The target was the transcription factor bHLH96-like from the 50 kb inversion clade, possibly a single domain of it.

Target sequence: MGEVQTSNIADVEVTMVESHANLKIRSKKRPKQLLKIVSSLHGMCLTILHLNVTTSDEFVFYSLSVKVEDNCKLGSVDEIAAAVYQMLERIHQESSILN

Starting antibody Fv, with its heavy (HC) and light (LC) chains each numbered sequentially: VH: QVQLKESGPGLVAPSQSLSITCTVSGFSLTLYNVNWVRQPPGKGLEWLGMIQRNGGTGYNSALKSRLSISKDNSKSQVFLKMNSLHTDDTARYYCARDYLNSLGYWGQGTTLTVSS VL: DIQMTQSPASLSASVGETVTITCRASGNIGTELAWYQQKQGKSPQLLVYYANRLKDGVPSRFSGSGSGTQYSLKINSLQPEDFGSYYCQHSYNTPWTFGGGTKLEIK

Predicted complex (target, then binder):
């Protein structure tokens, strides 16, 4: 009943070399989640260069390569990870509120 | 770079308590879960418990009454406490950070010997 | 609690052979299964997560498979550096139970 914590919503891994980051996201399926991820990353000034999406059972795995644009305010691996977690939490809450 | 390092007393007498500290670097404890795993000499791996990024905990059912896991996010430290030690608690104790719901980064481990 | 039964407990093989290690869960674990390699005197290392996904840097001769309660780790073209111990672990719910391990020795 009262489930759904940040650690159960999704798992995120971020690596970064210079101005490029690789994101791996393990998440449950949610309505319009891919569209919302793409839109949100662009709004963070993270330009998607490559995207791979694999659905397996109840989970979706996103593998993304992004360019960290010069105007991006996210300067570290941890800042990017935190922003991605916040994005995924928002997507989850939006899907939970709607009937 | 992600690193974890366990630090403990090394040798403890039976019936006393264990306290091991996992000091982490290269990541924030507010973003990742940390698990504890032990391995008795010549034996397999045994999961002890975890502390989630939000502070929630889960424990090995057989050891639950004796275990406590806590953390200090600002000091980048995770703590394992175990009461009422027996000689069969002798093992190497590891902390590990999660990686997409598995254990992707491990410390080197620290050996605990429980002996009189 | 979900128990993991791993077999065989011990395995000897020659360089170049293909070996398979199996793991059975006492209940459905939704493909939430990982494989670890532990070399003598070292910490475990993650090889496979979510049953069939290789962690970055793991050689492609390793592969995982399975669903439900039955899972396997396959090592093609065994190399000398592959000897050591292997463990499965589920992460479907707490406790995150390990299998009993498989010791792989080179003939």
């Amino acid at each position: 009943m009262g489930e759904v914590q940040t650690s159960n919503i999704a798992d995120v891994e971020v690596t970064m070399v210079e101005s490029h980051a690789n994101l791996k996201i393990r998440s449950k399926k949610r309505p319009k989640q891919l569209l919302k991820i793409v839109s949100s990353l662009h709004g963070m000034c993270l330009t998607i260069l490559h995207l791979n999406v694999t659905t397996s059972d109840e989970f979706v795995f996103y593998s993304l390569s992004v360019k960290v644009e010069d105007n991006c305010k996210l300067g570290s691996v941890d800042e990017i990870a935190a922003a991605v977690y916040q994005m995924l939490e928002r997507i989850h809450q939006e899907s939970s509120i709607l009937n | 770079q992600v690193q974890l390092k366990e630090s403990g007393p090394g040798l403890v007498a039976p019936s006393q308590s264990l306290s091991i500290t996992c000091t982490v670097s290269g990541f924030s404890l507010t973003l990742y879960n940390v698990n504890w795993v032990r391995q008795p000499p010549g034996k397999g791996l045994e999961w002890l418990g975890m502390i989630q990024r939000n502070g929630g905990t889960g424990y090995n059912s057989a050891l639950k009454s004796r275990l406590s896991i806590s953390k200090d996010n600002s000091k980048s430290q995770v703590f394992l406490k175990m009461n009422s030690l027996h000689t069969d608690d002798t093992a190497r104790y590891y902390c590990a950070r999660d990686y997409l719901n598995s254990l992707g980064y491990w410390g080197q481990g620290t050996t605990l010997t429980v002996s009189s | 609690d979900i128990q993991m039964t791993q077999s065989p407990a011990s395995l000897s093989a020659s360089v170049g052979e293909t070996v398979t290690i199996t793991c059975r869960a006492s209940g459905n674990i939704g493909t939430e299964l990982a494989w670890y390699q532990q070399k003598q005197g070292k910490s475990p290392q993650l090889l496979v997560y979510y049953a069939n996904r290789l962690k970055d840097g793991v050689p492609s001769r390793f592969s995982g498979s399975g669903s439900g309660t039955q899972y396997s780790l396959k090592i093609n073209s065994l190399q000398p550096e592959d000897f050591g111990s292997y463990y499965c672990q589920h992460s479907y719910n707490t406790p995150w139970t390990f299998g009993g391990g498989t010791k792989l020795e080179i003939k």

All structures were predicted, and every statement about binding rests on their computed interfaces rather than on measurement.

The first candidate combined HC N101S in CDR-H3 with LC T31I in CDR-L1. The asparagine had rested against target R26, and the threonine had hydrogen-bonded to target D57. The pair scored level with the parent and was not kept. The serine formed a hydrogen bond to target D11, the isoleucine met target F61, and LC Y50 engaged target D11 and R26. Losses elsewhere, including a salt bridge from HC R53 to target E89, may have balanced these gains.

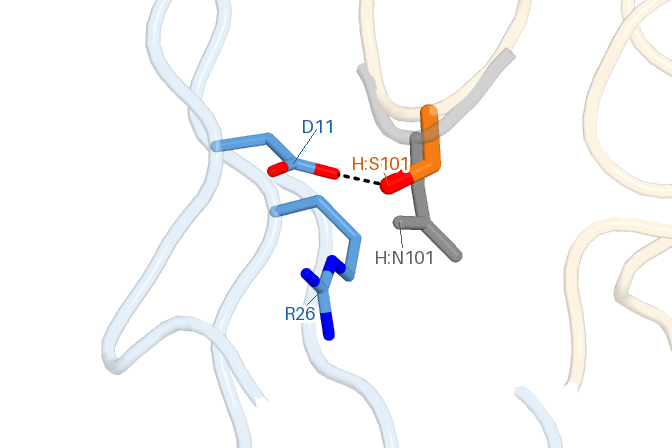
HC N101S is shown with the old side chain in gray, the new one in orange, and target D11 and R26 in blue. The close-ups each come from a single predicted structure, whose polar contacts are dashed; the discussion ignores those that don't recur across predictions.

LC N93S altered a CDR-L3 residue that had no consistent contact with the target. The mutation was predicted to be tolerated, without benefit, and the parent was retained. Serine likewise found no partner, which probably explains the neutral result, although the salt bridge from HC R53 to target E89 was again lost.

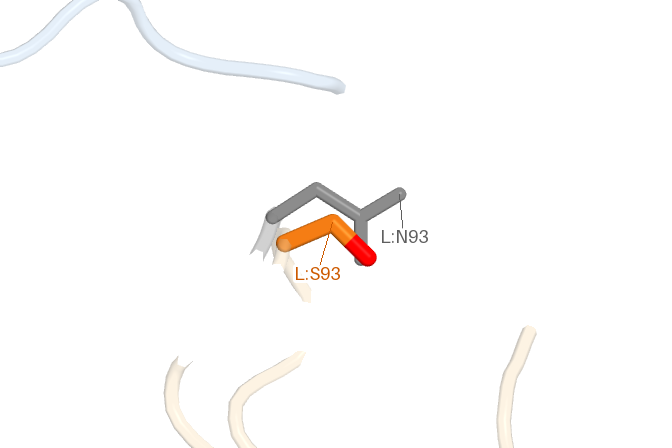
LC N93S is shown with no target residue near enough to draw.

In CDR-H2, HC Q52K replaced a glutamine that only grazed target S7. The calculation had no clear preference, so the parent stood. The lysine hydrogen-bonded to the backbone of target Q5 and lay against T6, contacts that apparently added little in this setting.

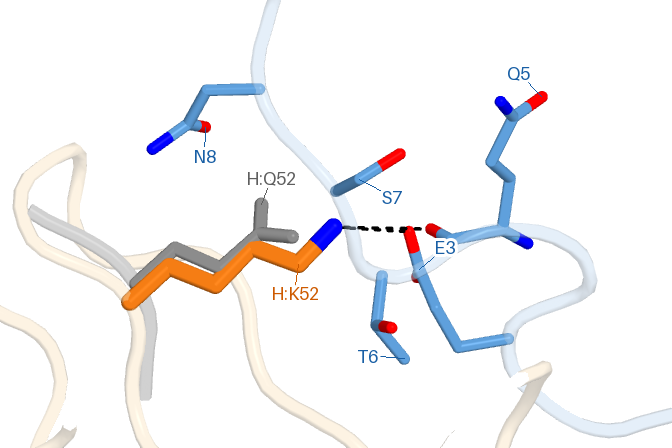
HC Q52K is shown with target E3 and Q5 through N8.

HC Y32I changed a CDR-H1 tyrosine in marginal contact with target V12, E13, V14 and A81. This candidate scored below the parent. Isoleucine made no lasting contact, and the links from LC Y50 to the target S56 backbone and from LC R53 to target T54 disappeared. The shorter, branched side chain probably could not fill the space occupied by the ring.

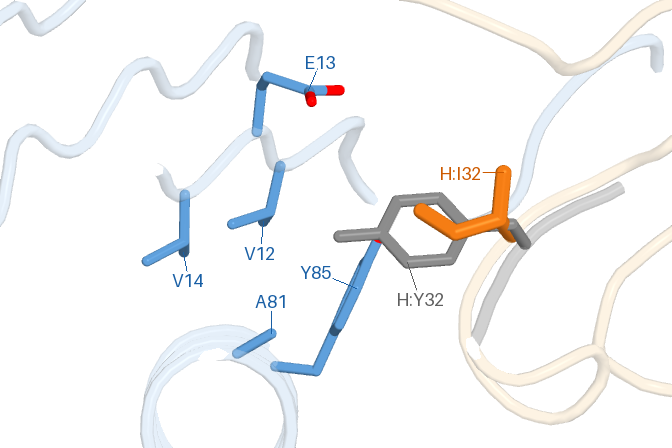
HC Y32I is shown with target V12, E13, V14, A81 and Y85.

The next candidate paired HC N101H, beside target R26, with LC D56E, at a CDR-L2 aspartate that formed a salt bridge with target K24. Together they were predicted to be tolerated, but brought no gain and were dropped. Histidine still lay against target R26, glutamate kept the bridge while packing against target K24, and HC Q52 reached target T6. Both replacements seemed to do much the same work as the originals.

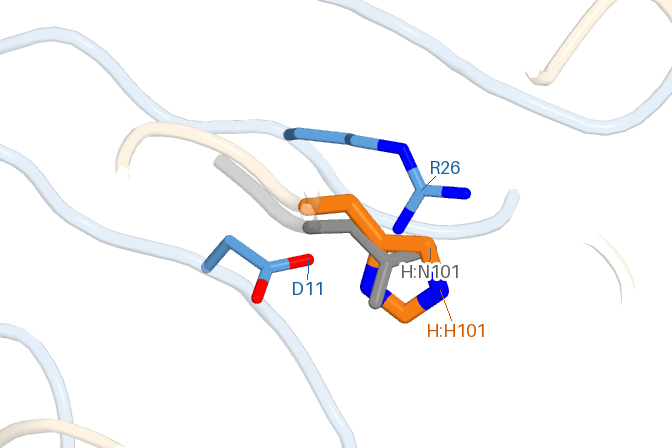
HC N101H is shown beside target D11 and R26.

HC N54T in CDR-H2 was tested with HC R97Y in CDR-H3. The asparagine had merely brushed target T6, whereas the arginine had formed a salt bridge with target E13. The calculation strongly disfavored this candidate. It could not be placed reliably on the target, so no new contacts could be assigned. Loss of the charge pair was the likelier cause, although this comparison could not separate the mutations.

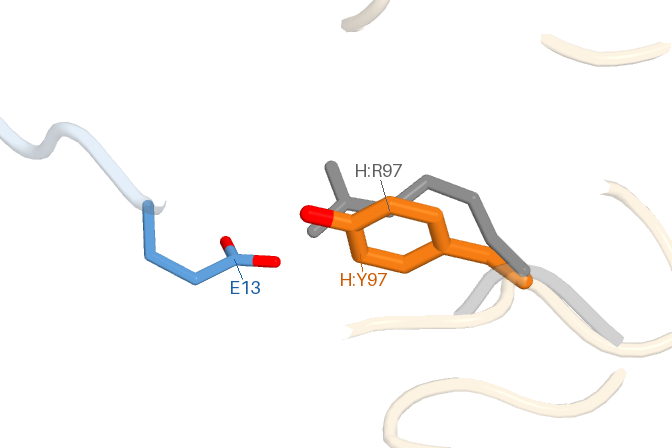
HC R97Y is overlaid on the parent's pose, next to target E13.

HC Y99D replaced a CDR-H3 tyrosine that lay against target E13. The result scored far below the parent, and its binding mode was uncertain. Aspartate removed a broad aromatic surface and would put a negative charge near a target glutamate, so lost packing and repulsion may both have contributed.

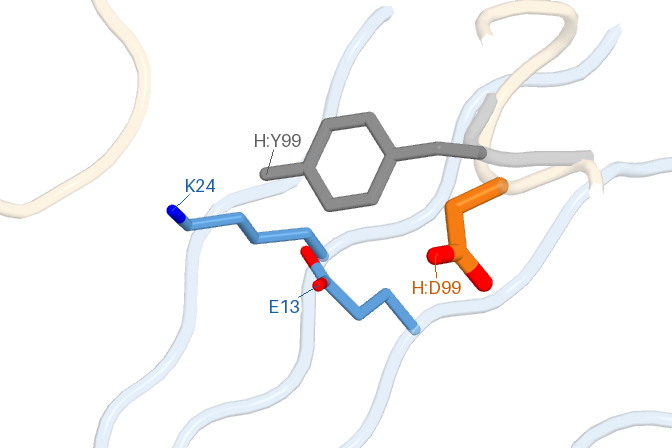
HC Y99D is shown with target E13 and K24.

HC N101Y put an aromatic ring in place of the asparagine touching target R26. It was predicted to be damaging. The tyrosine packed against target D11 and R26, and HC K64 gained a salt bridge to target E3, but LC Y50 lost its hydrogen bond to the target S56 backbone. Despite the added contacts, a bulky ring may have been a poor match for this charged patch.

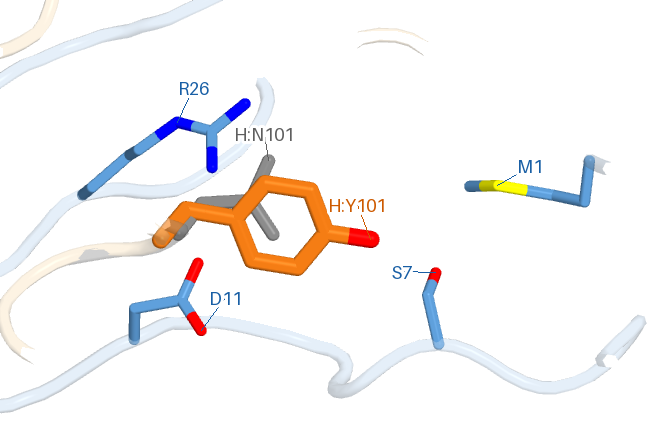
HC N101Y is shown with target M1, S7, D11 and R26.

Adjacent CDR-H1 residues were changed by HC L31K and HC Y32N. The leucine had packed against the helical target residues D78, A82 and Y85, with a hydrogen bond from its backbone to Y85, while the tyrosine had made only glancing contacts. The combination was heavily disfavored by the calculation and gave no dependable arrangement of the complex. Exchanging two largely hydrophobic side chains for polar ones plausibly undermined packing against the helix, but their separate effects were unknown.

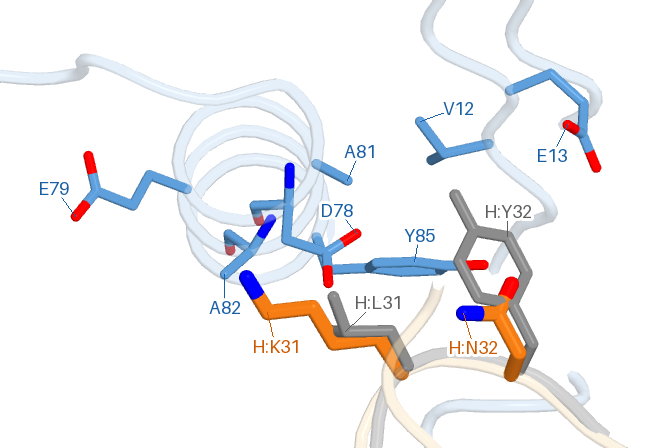
HC L31K and HC Y32N are overlaid on the parent's pose, with target residues including V12, E13, D78, A82 and Y85.

HC N101S was then made alone, again removing the asparagine that contacted target R26. It scored above the parent and was carried forward. Serine and LC Y50 both hydrogen-bonded to target D11, and HC D98 no longer sat close to that like charge. LC Y50 also traded its contacts with target S56 and F59 for packing on R26, and LC R53 hydrogen-bonded to target T54. A small hydroxyl side chain appeared to suit target D11 better than the larger asparagine, histidine or tyrosine. The comparison also suggested that LC T31I had cancelled this benefit in the first candidate.

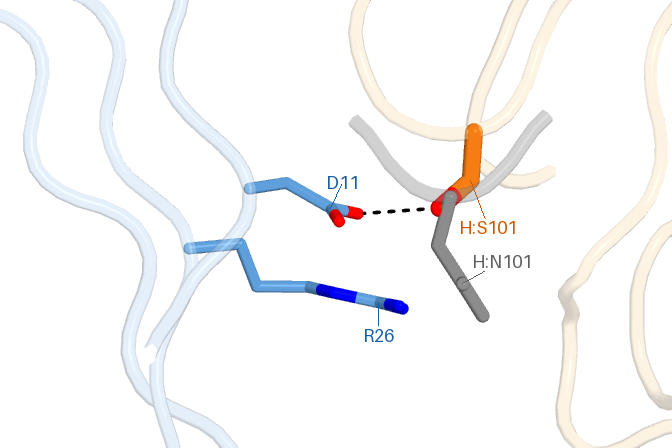
HC N101S is shown as a single mutation beside target D11 and R26.

On this new parent, HC N33P in CDR-H1 was combined with HC D98E in CDR-H3. The asparagine had no regular target partner, and the aspartate only skimmed target E13. The pair was predicted to be advantageous, and both mutations were kept. Neither new residue added a contact of its own, but the neighboring HC Y32 now packed on target E13 and hydrogen-bonded to the V14 backbone. An indirect effect on loop shape seemed likely, perhaps through proline's restricted backbone, though neither mutation could be credited alone.

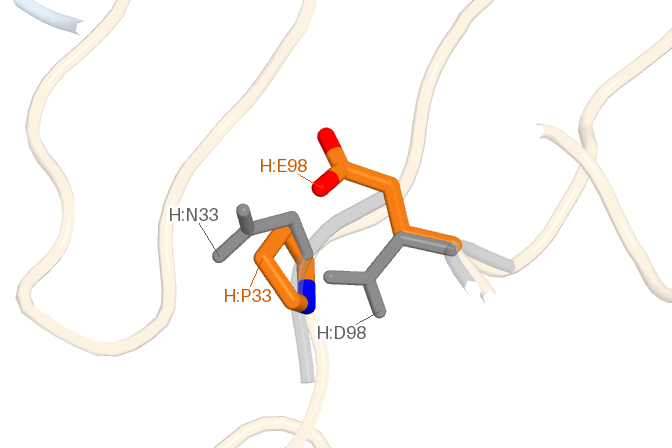
HC D98E and HC N33P are shown with no target residue within drawing range.

HC R97Y, this time by itself, replaced the arginine paired with target E13. It scored far below the parent, and no trustworthy pose emerged. This mutation could therefore have accounted for the earlier result with HC N54T. A neutral tyrosine cannot form the salt bridge, which probably helped anchor CDR-H3 on the target strand.

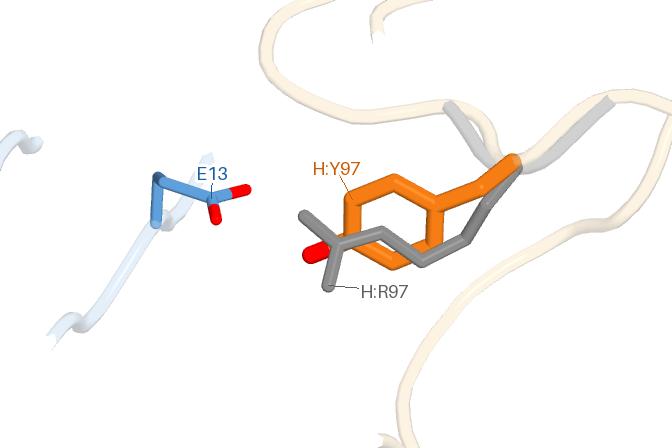
HC R97Y alone is superimposed on the parent's pose, with target E13.

Another candidate joined HC Q52F to HC L100M. The glutamine had no persistent contact in this parent, while the CDR-H3 leucine nestled among target D11, V12, E13 and K24. The mutations were predicted to be severely damaging together. Phenylalanine reached target Q5, but methionine lost target V12 and the binder shifted. HC L31 parted from target A81, and HC Y32 from target E13 and V14. Flexible methionine may have seated the loop less well than branched leucine, although the new ring could also have caused the shift.

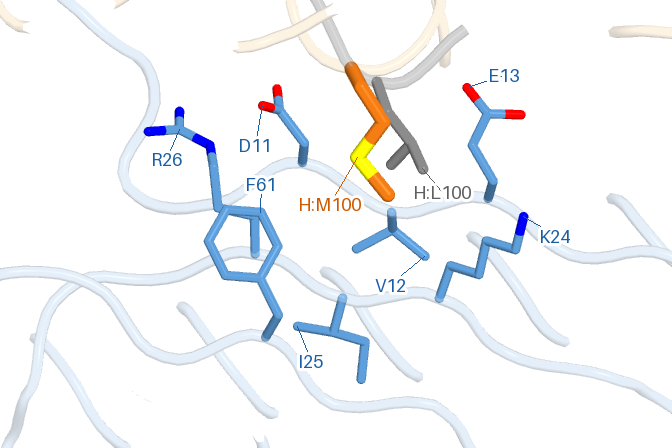
HC L100M is shown with target D11 through E13, K24 through R26, and F61.

HC G58P in CDR-H2 was accompanied by LC R53K in CDR-L2. The glycine had lightly touched target E3 and V4, and the arginine had lain on target F61. This candidate was disfavored by the calculation. Lysine preserved the contact with target F61, proline made no steady contact, and HC Y32 lost its hold on target E13 and V14. Proline may have distorted a backbone suited to glycine, but the local contacts did not establish a cause.

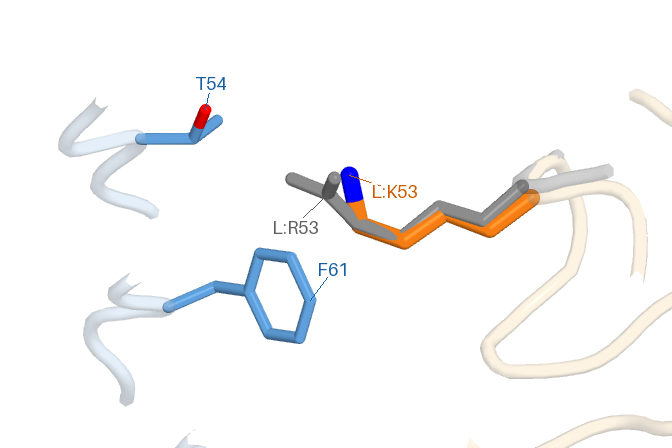
LC R53K is shown beside target T54 and F61.

HC Q52K was revisited in the current parent, where the glutamine lacked a stable partner. This time the calculation favored it, and it was adopted. Lysine formed a salt bridge with E3 in the target's N-terminal loop. HC S101 gained packing and a hydrogen bond with target Q5, and HC L100 reached target F61. The same lysine had formed no such bridge in the starting design, suggesting that its value depended on the mutations acquired in between.

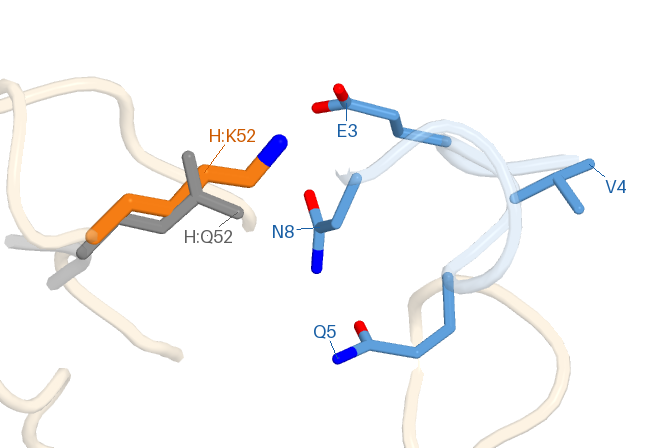
HC Q52K is shown with target E3, V4, Q5 and N8.

LC Y50T changed the CDR-L2 tyrosine that hydrogen-bonded to target D11 and packed against R26 and F61. The candidate scored far below the parent. Threonine hydrogen-bonded to target R26 and touched F59 and F61, but the bond to D11 was gone and the binder moved. New contacts, including a salt bridge from HC R53 to target E89, came with losses at HC L31 and HC Y32. Threonine retained a hydroxyl, but probably lacked the reach to span this site as tyrosine had.

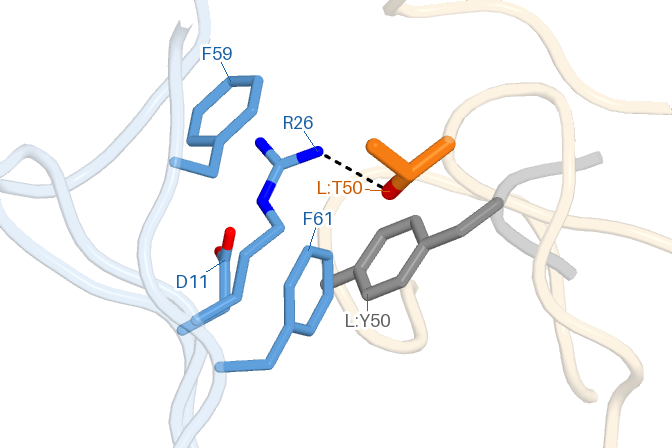
LC Y50T is shown with target D11, R26, F59 and F61.

HC Y32L and HC K52T replaced, respectively, the tyrosine contacting target E13 and V14 and the lysine paired with target E3. The combination was predicted to be highly damaging. Leucine only brushed target V12 and Y85, and threonine rested on target T6. The pose changed, separating HC S101 from target Q5 and LC Y92 from target V4. Removing both a hydrogen bond to the target backbone and a salt bridge offered a plausible explanation, with the share of each unresolved.

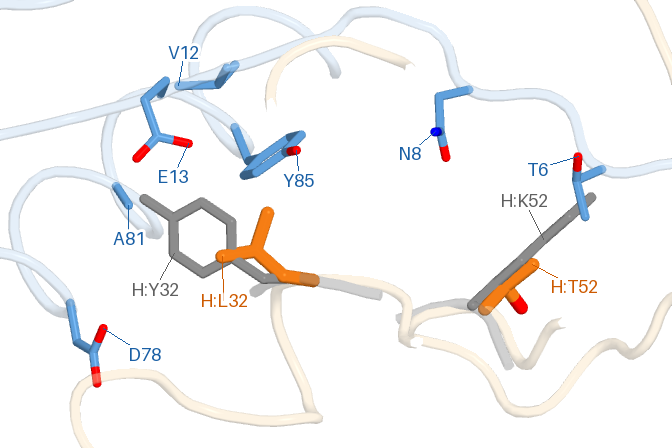
HC Y32L and HC K52T are shown with target residues including T6, V12, E13 and Y85.

The best design overall carried HC N33P, HC Q52K, HC D98E and HC N101S, with the light chain unchanged. It scored far above the starting design, and its interface was predicted with confidence.

Final sequence: VH: QVQLKESGPGLVAPSQSLSITCTVSGFSLTLYPVNWVRQPPGKGLEWLGMIKRNGGTGYNSALKSRLSISKDNSKSQVFLKMNSLHTDDTARYYCAREYLSSLGYWGQGTTLTVSS VL: DIQMTQSPASLSASVGETVTITCRASGNIGTELAWYQQKQGKSPQLLVYYANRLKDGVPSRFSGSGSGTQYSLKINSLQPEDFGSYYCQHSYNTPWTFGGGTKLEIK

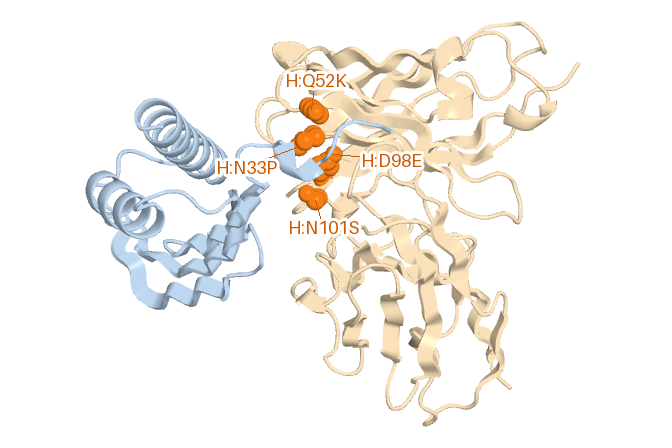
The whole final complex is shown with the target in pale blue, the binder in pale orange, and side chains that differ from the start as orange spheres.

Taken together, the predictions favored a binder that complemented the charged strands of the target. Target E13 was met by the positive charge of HC R97 and by tyrosines at HC 32 and HC 99, and single replacements at each were disfavored. Target D11 was best served by hydroxyl groups, from a small serine at HC 101 and a tyrosine at LC 50 that also covered target R26 and F61. HC L100 supplied hydrophobic packing in the middle of this surface, and HC L31 did so on the helix around target A82 and Y85, although both leucines were changed only in double mutants. The acidic LC E32 and LC D56 paired with target R26 and K24, respectively.

At the target's N terminus, the calculation favored lysine at HC 52 opposite target E3, but only in the parent already carrying HC N101S and the indirectly acting pair HC N33P and HC D98E. In the final model, LC Y92, N93, T94 and W96 also lined target G2 through Q5, partly through backbone hydrogen bonds, though their side-chain preferences remained largely unexplored. The predictions argued against removing the positive charge at HC 97, placing an acid at HC 99, enlarging HC 101 to tyrosine, or exchanging the rings at HC 32 and LC 50 for smaller side chains. New contacts did not compensate in any candidate that shifted the pose and lost the grip of HC Y32 on the target strand.